The target is 6,7-dimethyl-8-ribityllumazine synthase from Candidatus Pelagibacter sp. HIMB1321.

Target sequence: MKKILFVVANYYKDVSKGLIQSAKKKFSKNYILEIKEVPGVFEIPVLISKHIKRYDGFLALGCVIKGQTPHFDFISQATTNAIMDLSVSSKKPIGNGVITCLNMKQARARRKKGAEAADAVISVLSY

Starting minibinder: MISEAAILVLILYRKLRQAEDQGLNLEAIARRGLKKILEQPDRDEVKKYIDEFKKKYGDDKYLKIMKRVFNELQ

A model of the two together, with the target as the first chain:
């Protein structure tokens, strides 16, 4: 059975819960799902790196809201680059479900992005 | 049989699709990802799998970007 680790930035708890729920719906019973929480999006890549050998795939789940996080575009780019580097070096899929939002209303509307991150992982593992 | 090159090309393809949803620079991500992929021992098969994915998924903009950047890195 394939083991998947959800690494979840839980600063916006309502949004994070929705991302988790939408992602869980995509995984069949043939997957073992585990969840670890971190305070913010910046902590996601290091936790994935720490656990890279114990899991077959990963989801990065979290939310960044413009006007609350300095250098909004920088954080999204830096996280995406770190996840790409880890994914290539380990040859393991890391689905990027870190949503970049203008406000909380948009963040709540985008909780389905957890499912899309899950689809990315599943597509690689089932290839 | 699945090669590591095919897996890496698929990983990058999925990352490009996700990056567009975030409004990020697709060419920059493709360049970074392909530079790392081409450091792997299976680099000669990377073009093969980009071309195979074009047949399987269609020649969409993400695969066009990957092919163009791959050619630039040769």
């Amino acid at each position: 059975m394939k083991k998947i680790l959800f690494v979840v930035a839980n600063y916006y708890k309502d949004v994070s819960k929705g991302l988790i729920q939408s992602a869980k719906k995509k995984f069949s019973k043939n997957y073992i799902l585990e969840i670890k929480e971190v305070p913010g999006v910046f902590e996601i890549p290091v936790l994935i790196s720490k656990h890279i050998k114990r899991y077959d795939g990963f989801l990065a789940l979290g939310c960044v809201i413009k006007g609350q996080t300095p250098h909004f575009d920088f954080i999204s780019q830096a996280t995406t680059n770190a996840i790409m580097d880890l994914s290539v070096s380990s040859k393991k899929p890391i689905g990027n479900g870190v949503i970049t939002c203008l406000n909380m209303k948009q963040a709540r509307a985008r909780r389905k992005k957890g499912a899309e991150a899950a689809d990315a992982v599943i597509s690689v593992l089932s290839y | 049989m699945i090669s590591e090159a095919a897996i890496l090309v698929l990983i990058l393809y999925r990352k490009l699709r996700q990056a567009e949803d975030q409004g990020l620079n697709l060419e920059a991500i493709a360049r970074r990802g392909l530079k790392k992929i081409l450091e792997q021992p299976d680099r000669d098969e990377v073009k093969k799998y980009i071309d195979e994915f074009k047949k399987k998924y269609g020649d969409d903009k993400y695969l066009k970007i990957m092919k163009r950047v791959f050619n630039e890195l040769q």

All structures and effects on binding described here were computed, and none has been tested by experiment.

## Variant 1: I2Y/D21K

The binder's I2, in the opening loop, rested against target Y127, while D21, on helix 1, formed a salt bridge with target K113 close to E116. Against the starting baseline, I2→Y/D21→K was predicted to give a poorer binder. The variant could not be placed reliably on the target. Lysine might suit E116 but would repel K113, though the tyrosine could also have been responsible. Neither swap was kept.

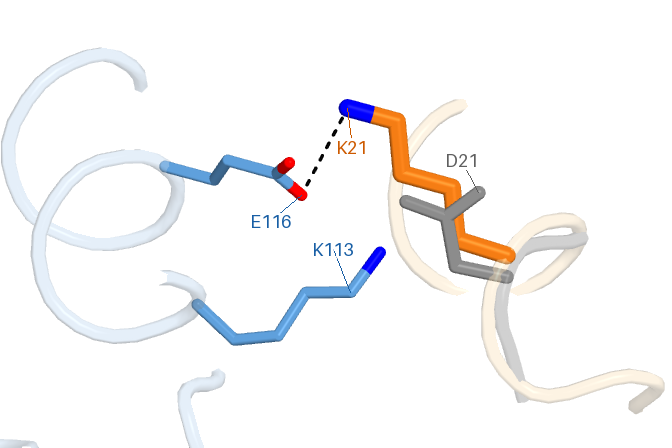
D21→K beside target K113 and E116, with the old side chain gray, the new one orange and target residues blue. Throughout, dashed lines are the polar contacts of just the one model drawn; the text counts only contacts that most of the models share.

## Variant 2: L12I/I29L

L12, on binder helix 1, touched target M84, and I29, on helix 2, touched target T80. Once L12→I/I29→L was introduced, the predicted interaction strengthened greatly. I12 stayed on M84, and L29 reached both T80 and M84. Elsewhere, binder I7 met Y127, I11 met K92 and K15 hydrogen-bonded to S87, while Q22, I37 and Q40 gave up contacts. Both swaps only moved a branch point, so the likely gain was a better fit around the hydrophobic M84. The pair became the baseline.

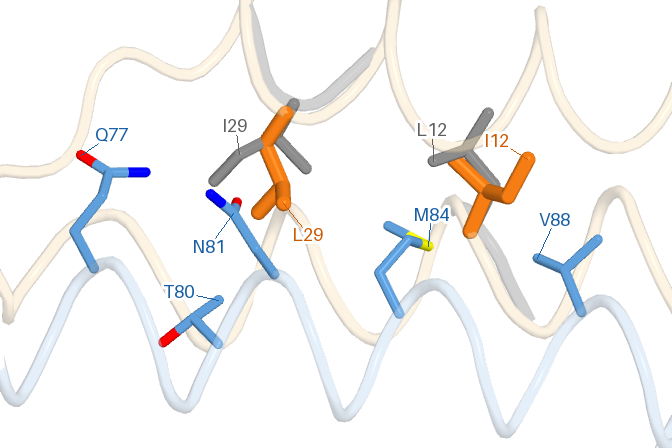
L12→I/I29→L near target T80, M84 and V88.

## Variant 3: L8Y/G33R

The binder's L8, on helix 1, lay against target V88 and K91, and G33, on helix 2, grazed M84 and V88. Carrying L8→Y/G33→R, the binder fell far short of the baseline in predicted binding. No dependable binding arrangement emerged. Both swaps added bulk near V88, and arginine brought charge to a hydrophobic patch, so either may have obstructed it. Both were dropped.

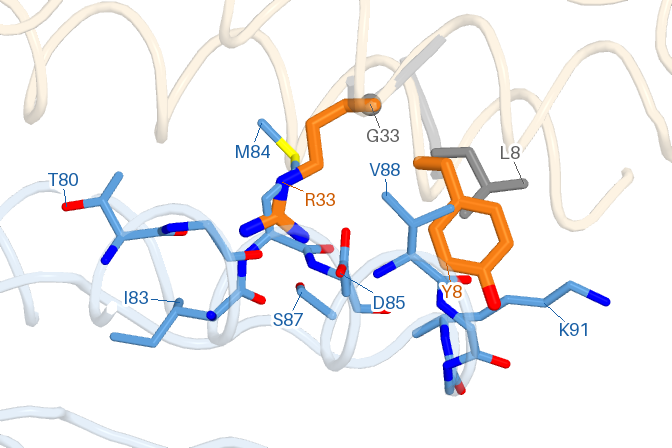
L8→Y/G33→R laid onto the earlier design's pose, near target M84, V88 and K91.

## Variant 4: I7Y

I7, on binder helix 1, contacted target Y127. I7→Y rendered the binder less sticky toward the target in the model. The tyrosine touched V124 instead, and binder I11 lost K92. The larger ring may have disturbed the neighboring packing, and isoleucine stayed.

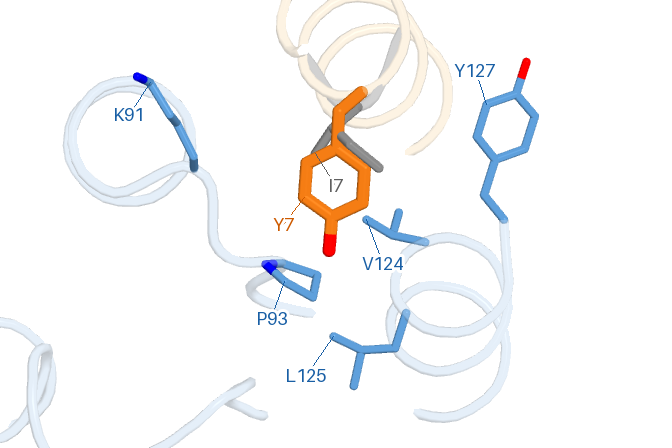
I7→Y near target V124 and Y127.

## Variant 5: K36R/Y49F

K36, on binder helix 2, lay across target D85 and V88, while Y49, on helix 3, only brushed Y127. With K36→R/Y49→F, the binder was expected to grip the target less well. R36 formed a salt bridge with D85 but left V88, which binder I12 picked up. F49 had no lasting target contact, and binder I7 lost Y127. The new charge pair apparently did not make up for the other changes, and the baseline stood.

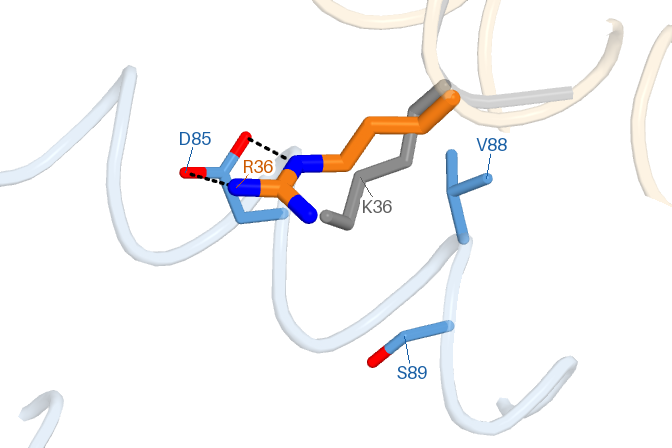
K36→R near target D85 and V88.

## Variant 6: L8P

This variant changed only the binder's L8, the helix 1 neighbor of target V88 and K91. L8→P was predicted to leave a poorer binder than the baseline. Proline retained K91 but not V88, and binder I7 shifted from Y127 to K91 while K15 lost its bond to S87. Proline is short and cannot donate a backbone hydrogen bond, so it may have both thinned the packing and distorted the helix. Leucine was retained.

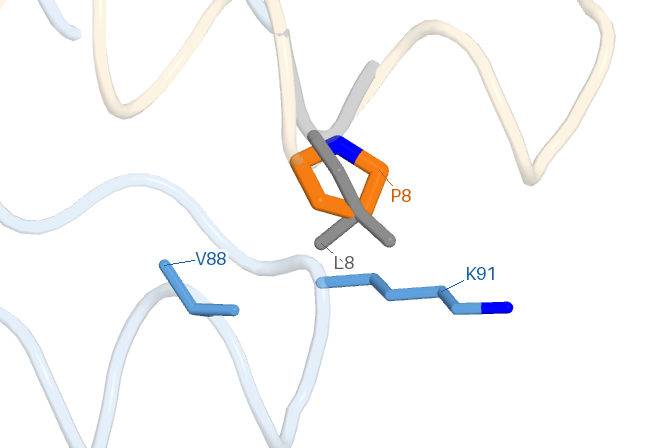
L8→P beside target V88 and K91.

## Variant 7: L10F

L10, on binder helix 1, sat against target V124 and Y127. After L10→F, the modeled interaction weakened. Phenylalanine kept both partners and added S123, but binder I7 lost Y127 and K15 lost S87. The ring probably gained its extra reach by nudging the helix out of position. It was not kept.

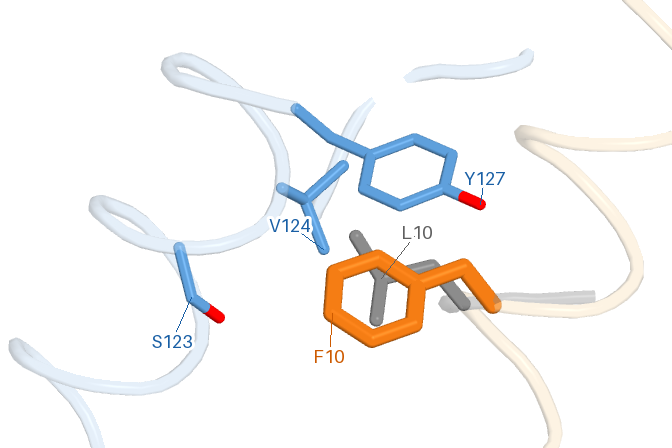
L10→F beside target S123, V124 and Y127.

## Variant 8: I12K/R32K

The binder's I12 rested on target M84, and R32, on helix 2, touched N81 and formed a salt bridge with D85. The binder bearing I12→K/R32→K greatly underperformed the baseline in predicted binding, and its placement was uncertain. R32→K preserved the charge, whereas I12→K put a new one against methionine, making it the likelier but unproven cause. Both were discarded.

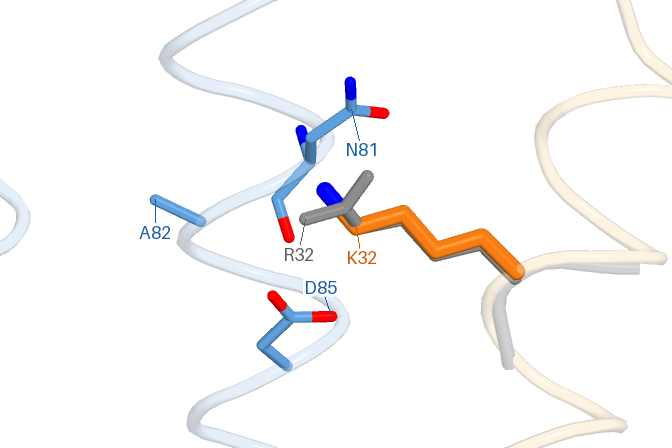
R32→K laid onto the earlier design's pose, near target N81 and D85.

## Variant 9: E4D/R14H

On binder helix 1, E4 formed a salt bridge with target K91, while R14 touched A120 and hydrogen-bonded to S123. E4→D/R14→H made the binder stickier in the model. D4 preserved the salt bridge, and H14 kept both of arginine's interactions while also nestling against S123. Binder Q22 regained a hydrogen bond to T80. Shorter side chains may have done the same jobs with less flexibility to lose, though their separate contributions were unknown. This became the baseline.

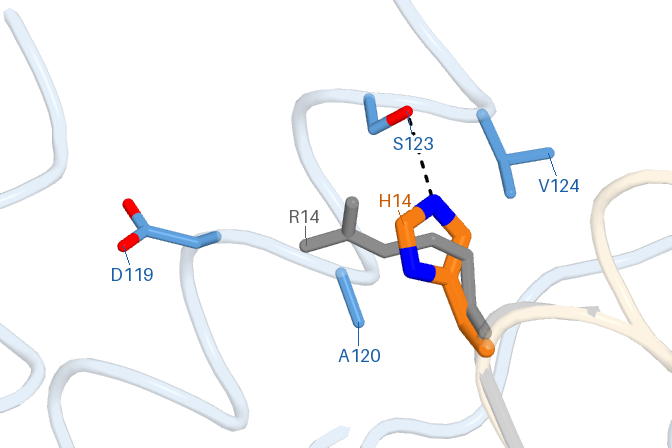
R14→H beside target A120 and S123.

## Variant 10: I12T/K36R

The binder's I12 still contacted target M84, and K36 still spanned D85 and V88. With I12→T/K36→R, the predicted grip was about the same. T12 only skimmed M84 and V88, while R36 added a salt bridge to D85, this time without leaving V88. Binder I11 also reached P93, and Q22 bonded to S76. Such gains may have offset looser packing at position 12. The baseline was unchanged.

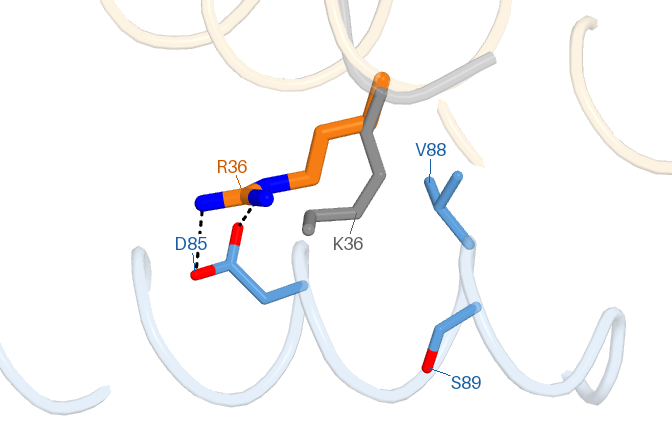
K36→R beside target D85 and V88.

## Variant 11: Q40M

Q40, in the binder loop after helix 2, made only glancing contact with target V88, S89 and K91. Against the baseline, Q40→M was predicted to yield a better binder. Methionine settled against K91, although binder Q22 lost its bond to T80. Lysine has a long hydrocarbon stem beneath its charge, which a flexible nonpolar side chain could plausibly cover better than glutamine. M40 joined the baseline.

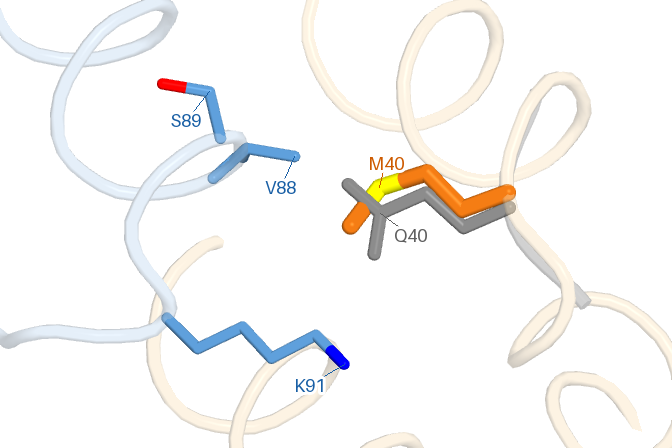
Q40→M near target V88, S89 and K91.

## Variant 12: I11T/L29K

I11, on binder helix 1, fitted among target S87, K91, K92 and V124, while L29 covered T80 and M84. When I11→T/L29→K went in, the computed interaction weakened. T11 made only a hydrogen bond to S87. K29 bonded to Q77 and N81 and kept T80 but left M84, and binder I7 lost V124 and Y127. New hydrogen bonds, which must compete with water, seemed a poor trade for hydrophobic packing. Neither swap was carried forward.

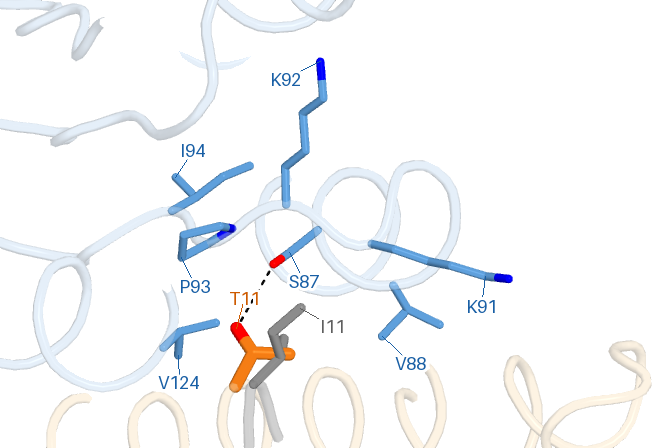
I11→T among target S87, K91, K92 and V124.

## Variant 13: I2A/I7T

The binder's I2 touched target Y127, and I7 now touched both V124 and Y127. Carrying I2→A/I7→T, the binder roughly matched the baseline in predicted binding. A2 still reached Y127, whereas T7 merely brushed K91 and V124. This end of the binder apparently tolerated smaller side chains, perhaps because its A6, L10 and F53 also covered Y127. The baseline was retained.

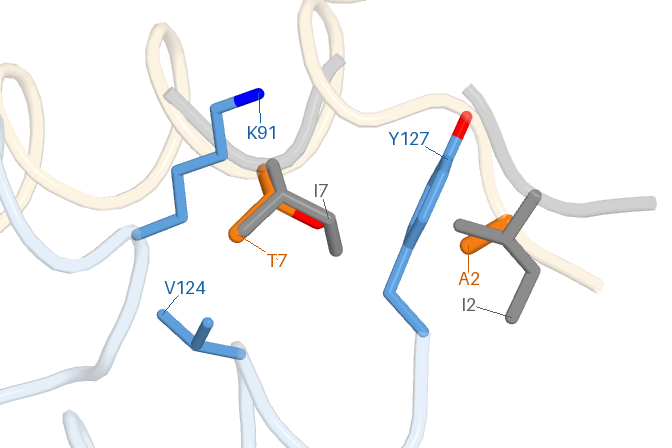
I2→A/I7→T near target K91, V124 and Y127.

## Variant 14: L8E/N25I

The binder's L8 lay on target V88 and K91, and N25, in the loop between helices 1 and 2, grazed Q77. L8→E/N25→I left the binder far less sticky in the model. E8 formed a salt bridge with K91 but abandoned V88, and I25 found no steady partner. Binder D4 lost its own bridge to K91, and M40 lost that residue too. Glutamate seemingly displaced existing interactions while stripping away nonpolar contact, though I25 may have contributed. Both swaps were dropped.

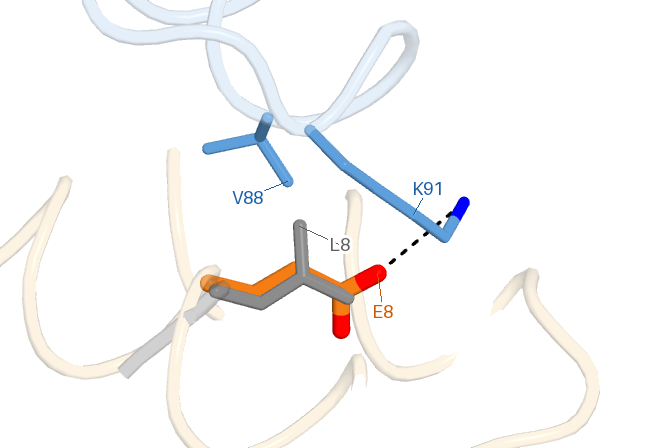
L8→E beside target V88 and K91.

## Variant 15: K15R/Q18Y

On binder helix 1, K15 lay along target I83 and M84 and hydrogen-bonded to S87 and the I94 backbone. Q18 touched N96 and bonded to its backbone. With K15→R/Q18→Y, the expected grip worsened. R15 kept lysine's partners except S87, and Y18 stayed against N96 but bonded to the V98 backbone instead. Binder I7 lost V124 and Y127, and L24 lost Q77. The bulkier pair may have shifted the helix, and it was not adopted.

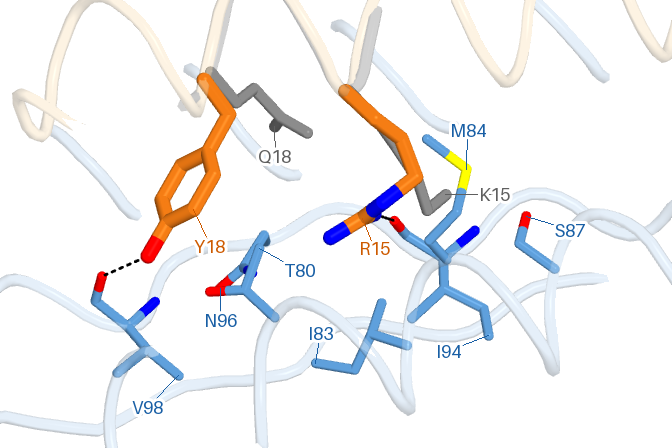
K15→R/Q18→Y near target I83, M84, S87, I94, N96 and V98.

## Variant 16: I7T/L29A

The binder's I7 contacted target V124 and Y127, and L29 contacted T80 and M84. Relative to the baseline, I7→T/L29→A was predicted to produce a poorer binder. T7 again made only faint contact, and A29 scarcely reached M84. Binder I12 also lost M84, and K15 lost S87. Since I7→T had been tolerated in variant 13, the space left by alanine was the likelier cause. The baseline stayed.

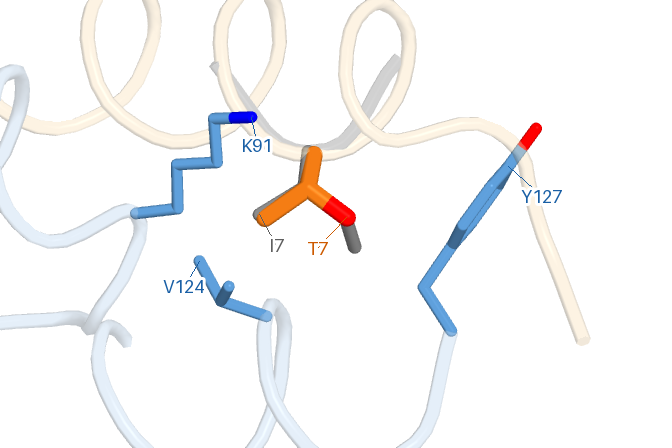
I7→T near target K91, V124 and Y127.

## Variant 17: K15W/F53Y

The binder's K15 bridged target I83, M84, S87 and I94, while F53, on helix 3, leaned on Y127. Once K15→W/F53→Y was introduced, the predicted interaction weakened greatly. W15 spread onto T80 and N96 and kept the I94 backbone bond, but lost S87. Y53 added a hydrogen bond to Y127, while binder I7 lost V124 and Y127 and I11 lost K92. Tryptophan may have wedged the surfaces apart, although the contacts alone did not explain so large a drop. Neither swap was kept.

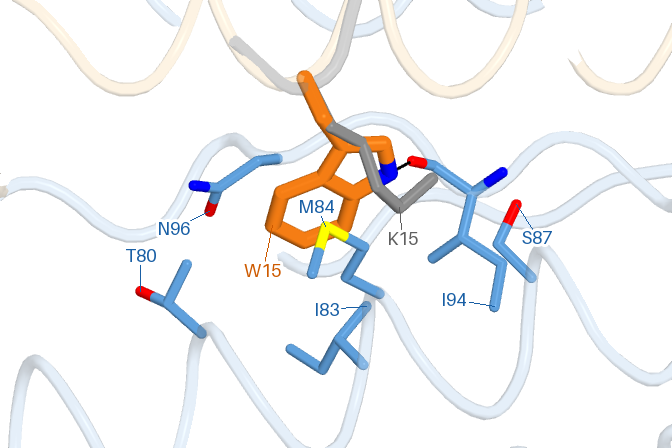
K15→W among target T80, I83, M84, S87, I94 and N96.

## What the predictions favor

The best design was variant 11, carrying E4→D/L12→I/R14→H/I29→L/Q40→M. It was predicted to bind far better than the starting design, with a confidently modeled interface.

Final sequence: MISDAAILVLIIYHKLRQAEDQGLNLEALARRGLKKILEMPDRDEVKKYIDEFKKKYGDDKYLKIMKRVFNELQ

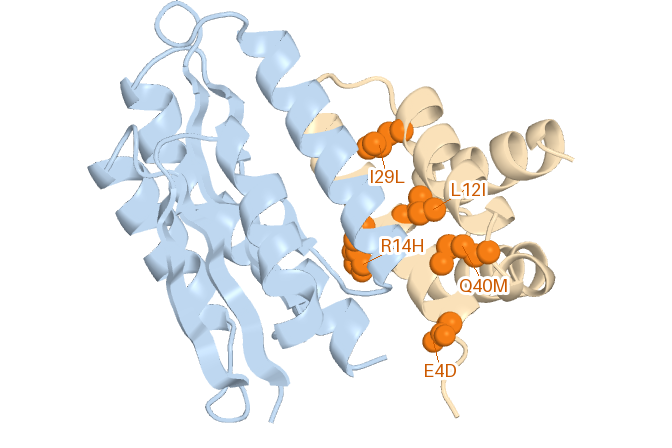
The final complex, with the target pale blue, the binder pale orange and side chains that differ from the start as orange spheres.

The predictions favor medium-sized aliphatic side chains at the center of the interface: binder I12 and L29 over target M84 and T80, L8 on V88 and K91, and L10 and I11 toward V124. Target K91 suits both a nonpolar neighbor, M40, and acidic partners, D4 and D42. Binder positions 2 and 7, near Y127, appear able to shrink.

Around this core, the models favor polar binder residues that fit without crowding: K15 for S87 and the I94 backbone, Q18 and Q22 for the backbone of N96 and V98, H14 for S123, D21 for K113 and R32 for D85.

They argue against aromatic bulk at binder positions 7 and 10 and proline at 8. With less certainty, because those swaps came in pairs, they also disfavor enlarging 15, shrinking 29 and placing charge at 8, 12 or 29. An added hydrogen bond or salt bridge is not expected to help when it costs the hydrophobic packing around it.